# Mutating a minibinder against ribosomal protein eL31

The binder covers a patch of Thermocladium eL31, a protein of the large ribosomal subunit, where an exposed strand runs between helices and a neighbouring strand. An 82-residue minibinder lays its first and third helices across this surface.

Target: MSEQQEKKTVNEITMNVNLRRTREVSRTKRTPYAIRMLKSLASRHLHVDADKVGISQSLNEAVWSRGIQKPPRKIKVKLIKYEDGSALIDLAAEQ

Starting binder: SKKEIIKYLEKLRDEAFNVFIDKGIKNSDKIIRIKEIMEKGEKVIKKVEDDPEYKDQVDEFYDFKEDILDTAEEKLRKELNQ

Predicted structure:
């Protein structure tokens, strides 16, 4: 059995996430805080360890697109849980 | 106790999330049920809303409510727009 073959999805949740609380932290920490919020949310909803939650490249680009001080106020994401207990947060389509 | 309040709020969020992800519940019914569950938590939150020890939990409760209702209402609007 090849551990590098592919990861199978066991759960997938699409939802809007409000990131407005990033404004409560200093401007230079807002985007890192947004990433931490997203990982914490996925950890809670998928029942996975936050250390095992990854961020897709497209989501990372969306969150950082306007720099460290201006994460988006709201973002639509897909929370994906894999068989091995790891998870990925991906950017969801607008529609 | 206040710690029991936090545990209760967490249970209510889990209950509402289970409604949110249940594919067998119509979107209009999801919204009604989620609002009812979250109202129970809001009654309890009024007891601790000014206590800074619980600020994060209170904020997370309201953010959670907004996120799942915003998503559920969006799905309902798309369904009605056909």
């Amino acid at each position: 059995m090849s551990e590098q073959q592919e990861k199978k999805t066991v759960n997938e949740i699409t939802m809007n996430v409000n990131l407005r609380r990033t404004r409560e932290v200093s401007r230079t920490k807002r985007t890192p805080y947004a990433i931490r919020m997203l990982k914490s949310l996925a950890s809670r909803h998928l029942h996975v360890d936050a250390d095992k939650v990854g961020i897709s490249q497209s989501l990372n680009e969306a969150v950082w697109s306007r720099g460290i001080q201006k994460p988006p106020r709201k973002i639509k994401v897909k929370l994906i849980k894999y068989e091995d207990g790891s998870a990925l947060i991906d950017l969801a389509a607008e529609q | 106790s206040k710690k029991e309040i936090i545990k209760y709020l967490e249970k209510l969020r889990d209950e509402a999330f289970n409604v949110f992800i249940d594919k067998g519940i119509k979107n209009s019914d999801k919204i009604i049920r989620i609002k009812e569950i979250m109202e129970k938590g809001e009654k309890v939150i009024k007891k601790v809303e000014d206590d800074p020890e619980y600020k994060d939990q209170v904020d997370e409760f309201y953010d959670f409510k907004e996120d799942i209702l915003d998503t559920a209402e969006e799905k309902l609007r798309k369904e009605l727009n056909q």

All structures are computed, and each effect reflects a prediction of the interface, not a measurement. Each round mutates the parent, the best binder so far, and is compared with it.

## Round 1: D to N at position 67, K to N at position 75

Q: Are these mutations predicted to strengthen the binder's hold?

A: Yes, greatly, and this becomes the parent. Like the aspartate before it, binder N67 lies against target N16 and V17 and hydrogen-bonds to the backbone of N18. A neutral amide may be easier to bury there. Position 75 gives up a glancing contact with target T14, while target R44 trades binder E10 and D14 for a salt bridge with E60. Neither mutation can be credited alone.

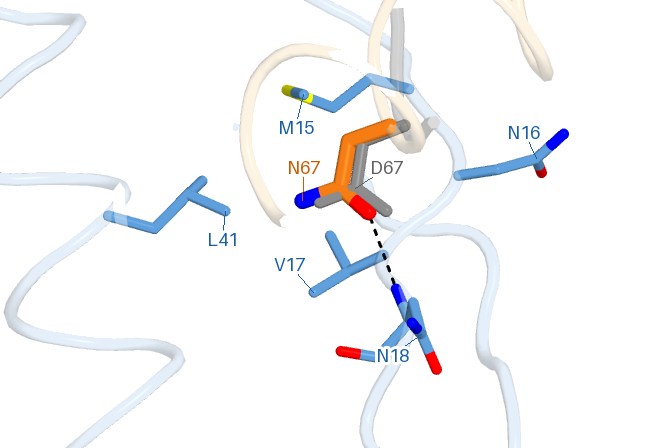
D to N at position 67 beside target N16, V17 and N18, with the old side chain gray, the new one orange and the target blue. In every panel, a dashed line is a polar contact in that particular model; only those that persist from model to model count as bonds in the text.

## Round 2: F to A at position 20, T to Y at position 71

Q: Could you tell me whether predicted affinity improves?

A: No, it drops sharply, with no reliable pose. In the parent, binder F20 and T71 both rest on target M15, and T71 hydrogen-bonds to the backbone of target N16. Alanine probably leaves a gap, while tyrosine may crowd the strand.

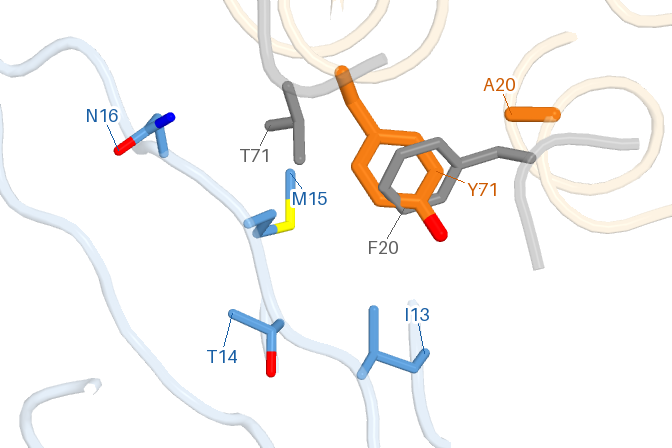
T to Y at position 71 and F to A at position 20, near target M15 and N16.

## Round 3: E to H at position 10, E to K at position 74

Q: Should we expect this variant to bind worse than the parent?

A: Yes, far worse, and its placement is uncertain. Binder E10 has no lasting contact, but E74 hydrogen-bonds to target N16 and pairs with target K76. Reversing that charge plausibly turns attraction into repulsion.

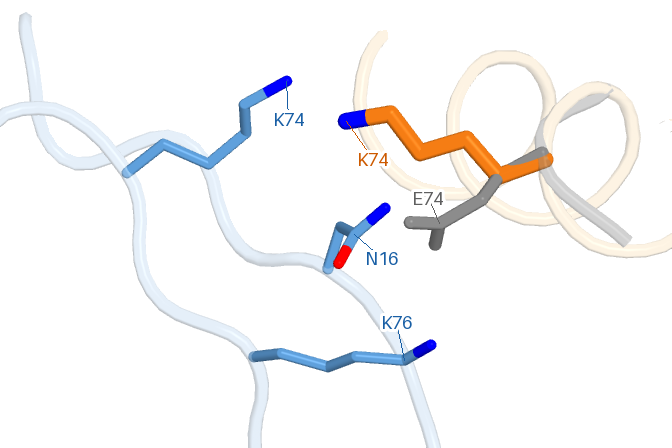
E to K at position 74, overlaid on the parent's pose near target N16, K74 and K76.

## Round 4: F to M at position 20, D to E at position 59

Q: Does predicted binding rise?

A: No, it falls steeply, leaving no trustworthy pose. Binder F20 covers target M15, and D59 forms a salt bridge with target R21 near target E24. Both mutations look mild, but the ring's shape or the acid's short reach may matter.

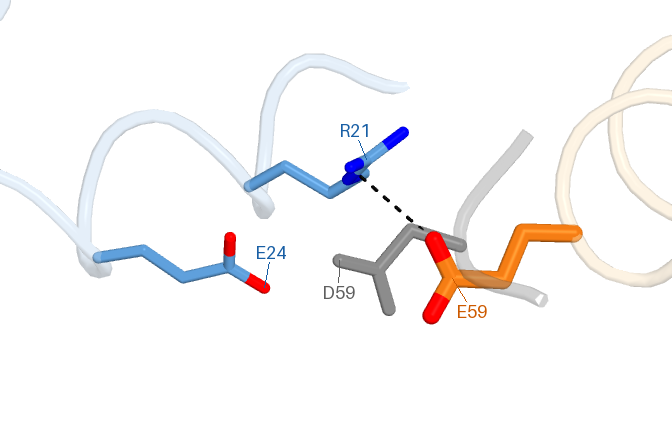
D to E at position 59, near target R21 and E24.

## Round 5: F to Y at position 17, E to P at position 60

Q: Does this pair tighten the modelled grip?

A: No, it becomes much weaker, with no convincing complex. Binder F17 sits against target I13 and H45, where a hydroxyl may not fit. Proline removes the acid that pairs with target R44 and probably distorts the third helix.

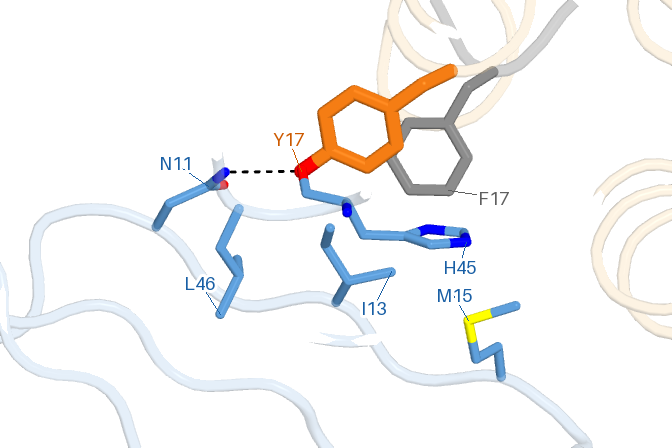
F to Y at position 17, near target I13, M15 and H45.

## Round 6: N to Q at position 67, E to N at position 74

Q: Would you say computed affinity improves?

A: No, it drops a long way, and the pose is unresolved. Glutamine's extra carbon could displace the amide that bonds to the backbone of target N18. Asparagine at binder position 74 lacks the charge to pair with target K76.

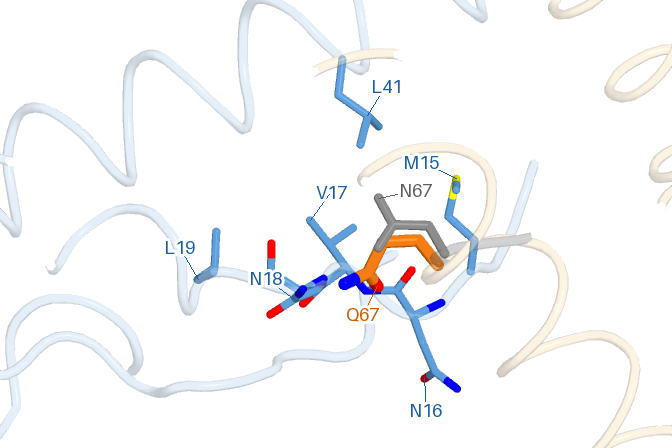
N to Q at position 67, overlaid on the parent's pose near target N16, V17 and N18.

## Round 7: D to E at position 63, T to Q at position 71

Q: If we are choosing designs to keep, is this one expected to bind worse?

A: Yes, much worse, with no dependable placement. Binder D63 pairs with target R21, and T71 nestles against the strand at target M15 and N16. Both replacements are longer and may overshoot their partners.

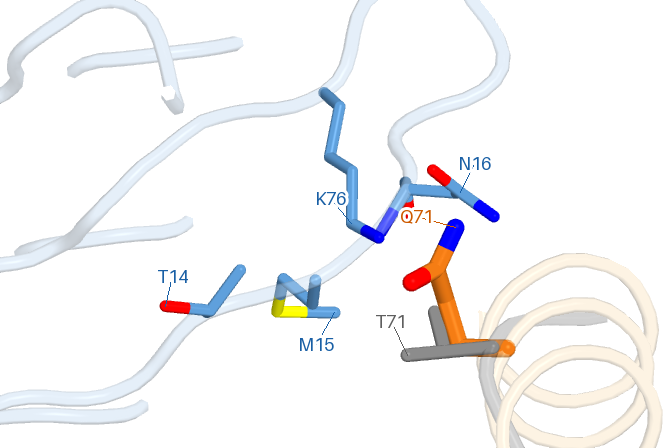
T to Q at position 71, overlaid on the parent's pose near target M15 and N16.

## Round 8: R to E at position 13, I to Y at position 21

Q: Does binding rise in the prediction?

A: No, it plunges, and no clear pose emerges. Binder R13 lies near the similarly charged target R44, so an acid looks reasonable. Binder I21, however, touches target I13, where tyrosine may be too bulky.

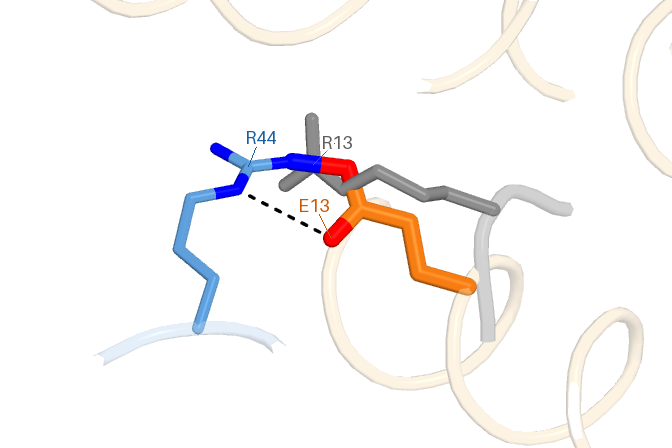
R to E at position 13, near target R44.

## Round 9: D to G at position 50, L to Y at position 76

Q: Is the predicted hold stronger?

A: Yes, plainly, and this is the new parent. Binder position 50 is in a loop and 76 is in the third helix. Neither keeps a contact with the target before or after, so the contacts do not explain the gain.

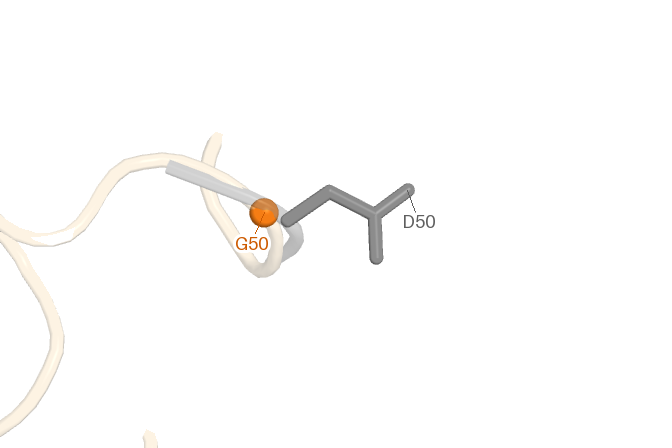
D to G at position 50, with no target residue close enough to draw.

## Round 10: R to E at position 13, T to Q at position 71

Q: Can you tell me whether modelled affinity improves?

A: No, it drops heavily, without a credible pose. An acid might suit target R44, but glutamine again replaces the compact threonine that bonds to the backbone of target N16. Each mutation has appeared in an earlier loss, so the cause stays open.

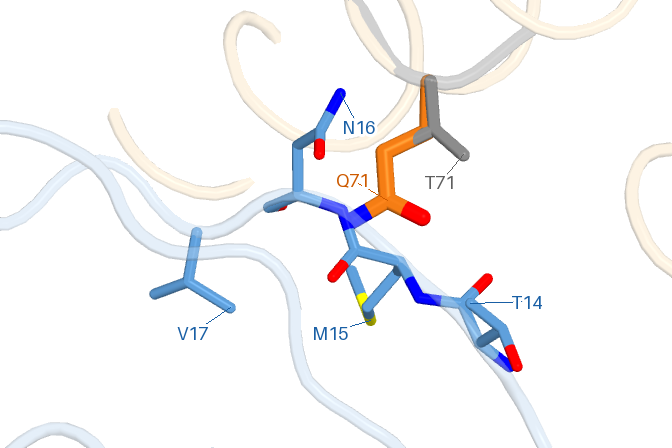
T to Q at position 71, overlaid on the parent's pose near target M15 and N16.

## Round 11: F to A at position 17, K to M at position 55

Q: Should this variant be expected to trail the parent in binding?

A: Yes, by far, and its position is undetermined. Alanine is probably too small to cover target I13 and H45 as binder F17 does. Methionine also cannot replace the salt bridge from binder K55 to target E24.

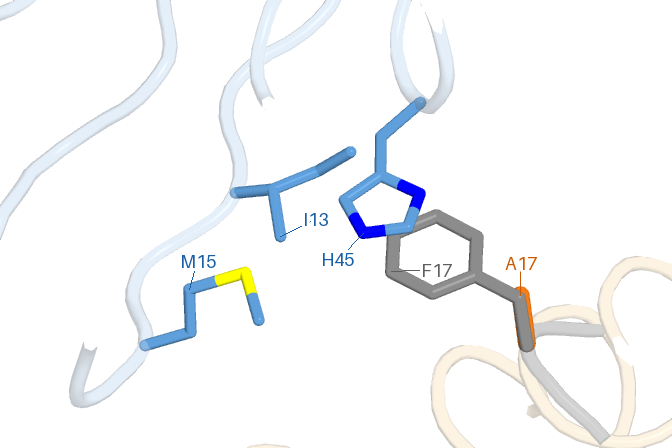
F to A at position 17, overlaid on the parent's pose near target I13, M15 and H45.

## Round 12: E to K at position 60, T to N at position 71

Q: Does computed binding go up?

A: No, it falls sharply, with no settled pose. Lysine puts a positive charge where binder E60 pairs with target R44. Asparagine can hydrogen-bond, but lacks the threonine methyl that may help against target M15.

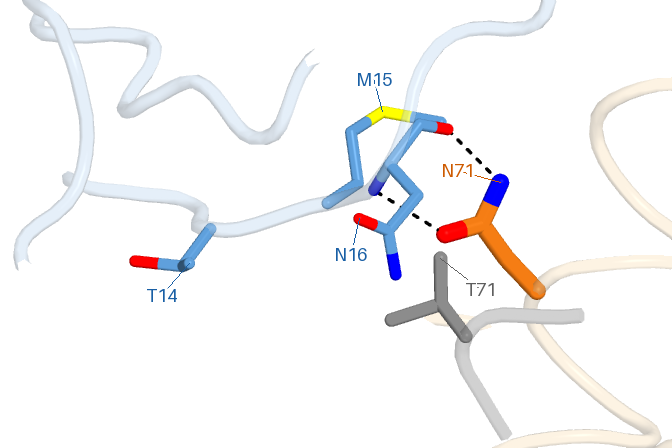
T to N at position 71, near target T14, M15 and N16.

## Round 13: E to R at position 66, T to A at position 71

Q: Do these mutations strengthen predicted binding?

A: No, it gets far weaker, and the docking is unreliable. Binder E66 touches target N18 and pairs with target R20, which would likely repel arginine. Alanine removes the hydroxyl of binder T71 beside target N16.

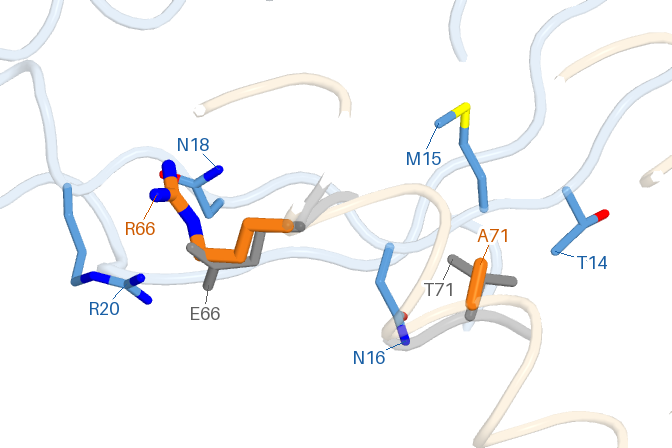
T to A at position 71 and E to R at position 66, overlaid on the parent's pose near target N16, N18 and R20.

## Round 14: E to Q at position 10, R to E at position 13

Q: Would you expect affinity to improve?

A: No, predicted affinity is about steady, and the parent stays. Binder position 10 still has no lasting contact, while E13 forms a salt bridge with target R44. A new charge pair evidently need not bring a gain. Its tolerance here suggests that the accompanying mutations drove the losses in rounds 8 and 10.

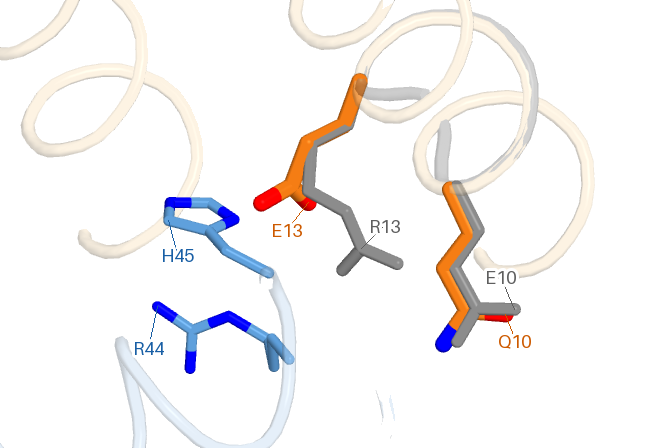
R to E at position 13 and E to Q at position 10, near target R44 and H45.

## Round 15: F to I at position 17, I to V at position 68

Q: Should we expect worse binding than the parent's?

A: No, it is predicted to bind clearly better and becomes the parent. Binder I17 keeps the contacts with target I13 and H45, and V68 packs against target M15, which isoleucine only grazed. Binder F20 now also reaches target I13 and T14, and binder D14 hydrogen-bonds to target H47. Together, these smaller hydrophobic side chains may let the helices settle closer.

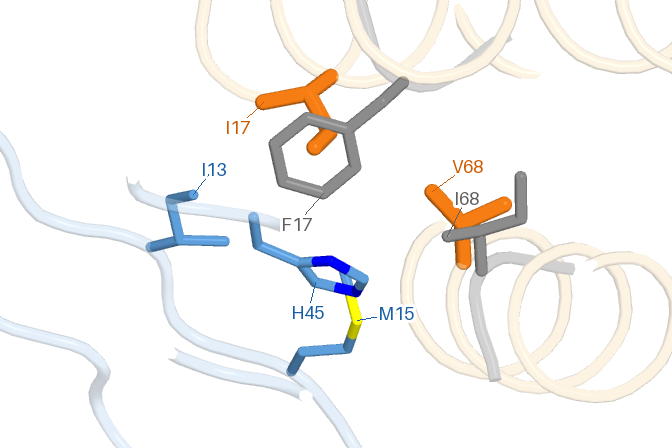
F to I at position 17 and I to V at position 68, near target I13, M15 and H45.

## Round 16: E to W at position 60, D to Y at position 70

Q: Does modelled binding rise?

A: No, it falls a long way, with no firm pose. Binder E60 pairs with target R44, while D70 pairs with target K74 and hydrogen-bonds to target N16. Bulky neutral rings cannot make those salt bridges, a likely cause.

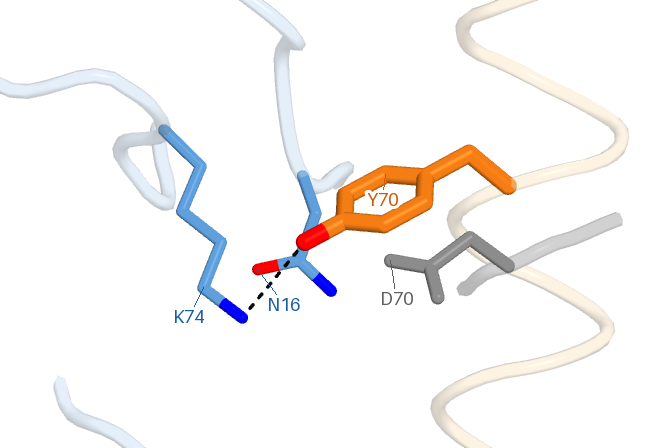
D to Y at position 70, near target N16 and K74.

## Round 17: R to A at position 13, N to R at position 75

Q: Does the hold strengthen in the model?

A: No, it weakens greatly, and the placement is doubtful. Binder R13 now leans on target R44 despite their like charges, and alanine may forfeit that packing. Binder N75 just brushes target K76, which could repel arginine.

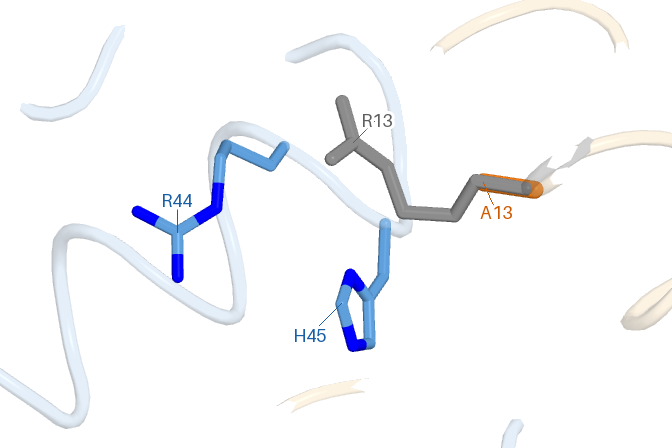
R to A at position 13, overlaid on the parent's pose near target R44 and H45.

## Round 18: R to K at position 13, E to Q at position 66

Q: May I ask whether predicted affinity improves?

A: No, it drops steeply, with no reliable complex. Lysine keeps the charge beside target R44 but may pack differently. Binder E66 hydrogen-bonds to target N18 and pairs with target R20, and neutral glutamine cannot preserve the salt bridge.

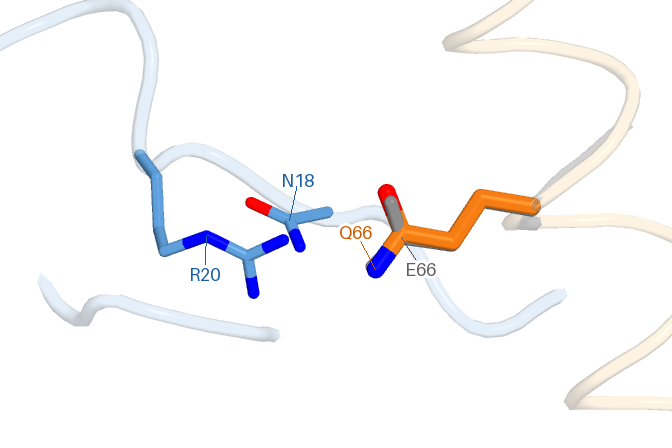
E to Q at position 66, overlaid on the parent's pose near target N18 and R20.

## What this target wants

The best design comes from round 15 and also carries the mutations of rounds 1 and 9. It is predicted to bind far better than the starting binder, with a confidently modelled interface.

Final binder: SKKEIIKYLEKLRDEAINVFIDKGIKNSDKIIRIKEIMEKGEKVIKKVEGDPEYKDQVDEFYDFKENVLDTAEENYRKELNQ

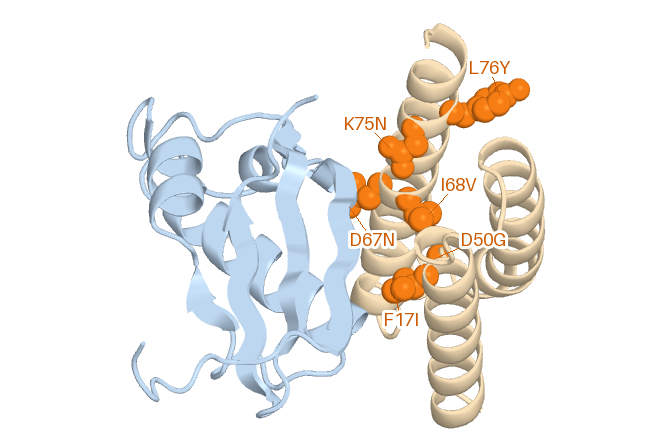
The final complex, with the target pale blue, the binder pale orange and side chains that differ from the start as orange spheres.

The predictions favor a closely fitted hydrophobic centre, with binder I17, F20, I21, F64 and V68 covering target I13, M15 and H45. Along the exposed strand, they favor short polar side chains: binder N67 and T71 bond to the backbone of target N18 and N16. Every variant replacing T71 fares far worse, though always alongside another mutation.

Around that centre, they favor acids facing the target's basic residues: binder D59 and D63 for target R21, E60 for R44, E66 for R20, D70 for K74 and E74 for K76. Since all mutations come in pairs, individual preferences remain inferences. The models argue against removing, reversing or lengthening these acids, crowding the centre with tyrosine, hollowing it out with alanine, or putting proline in the third helix.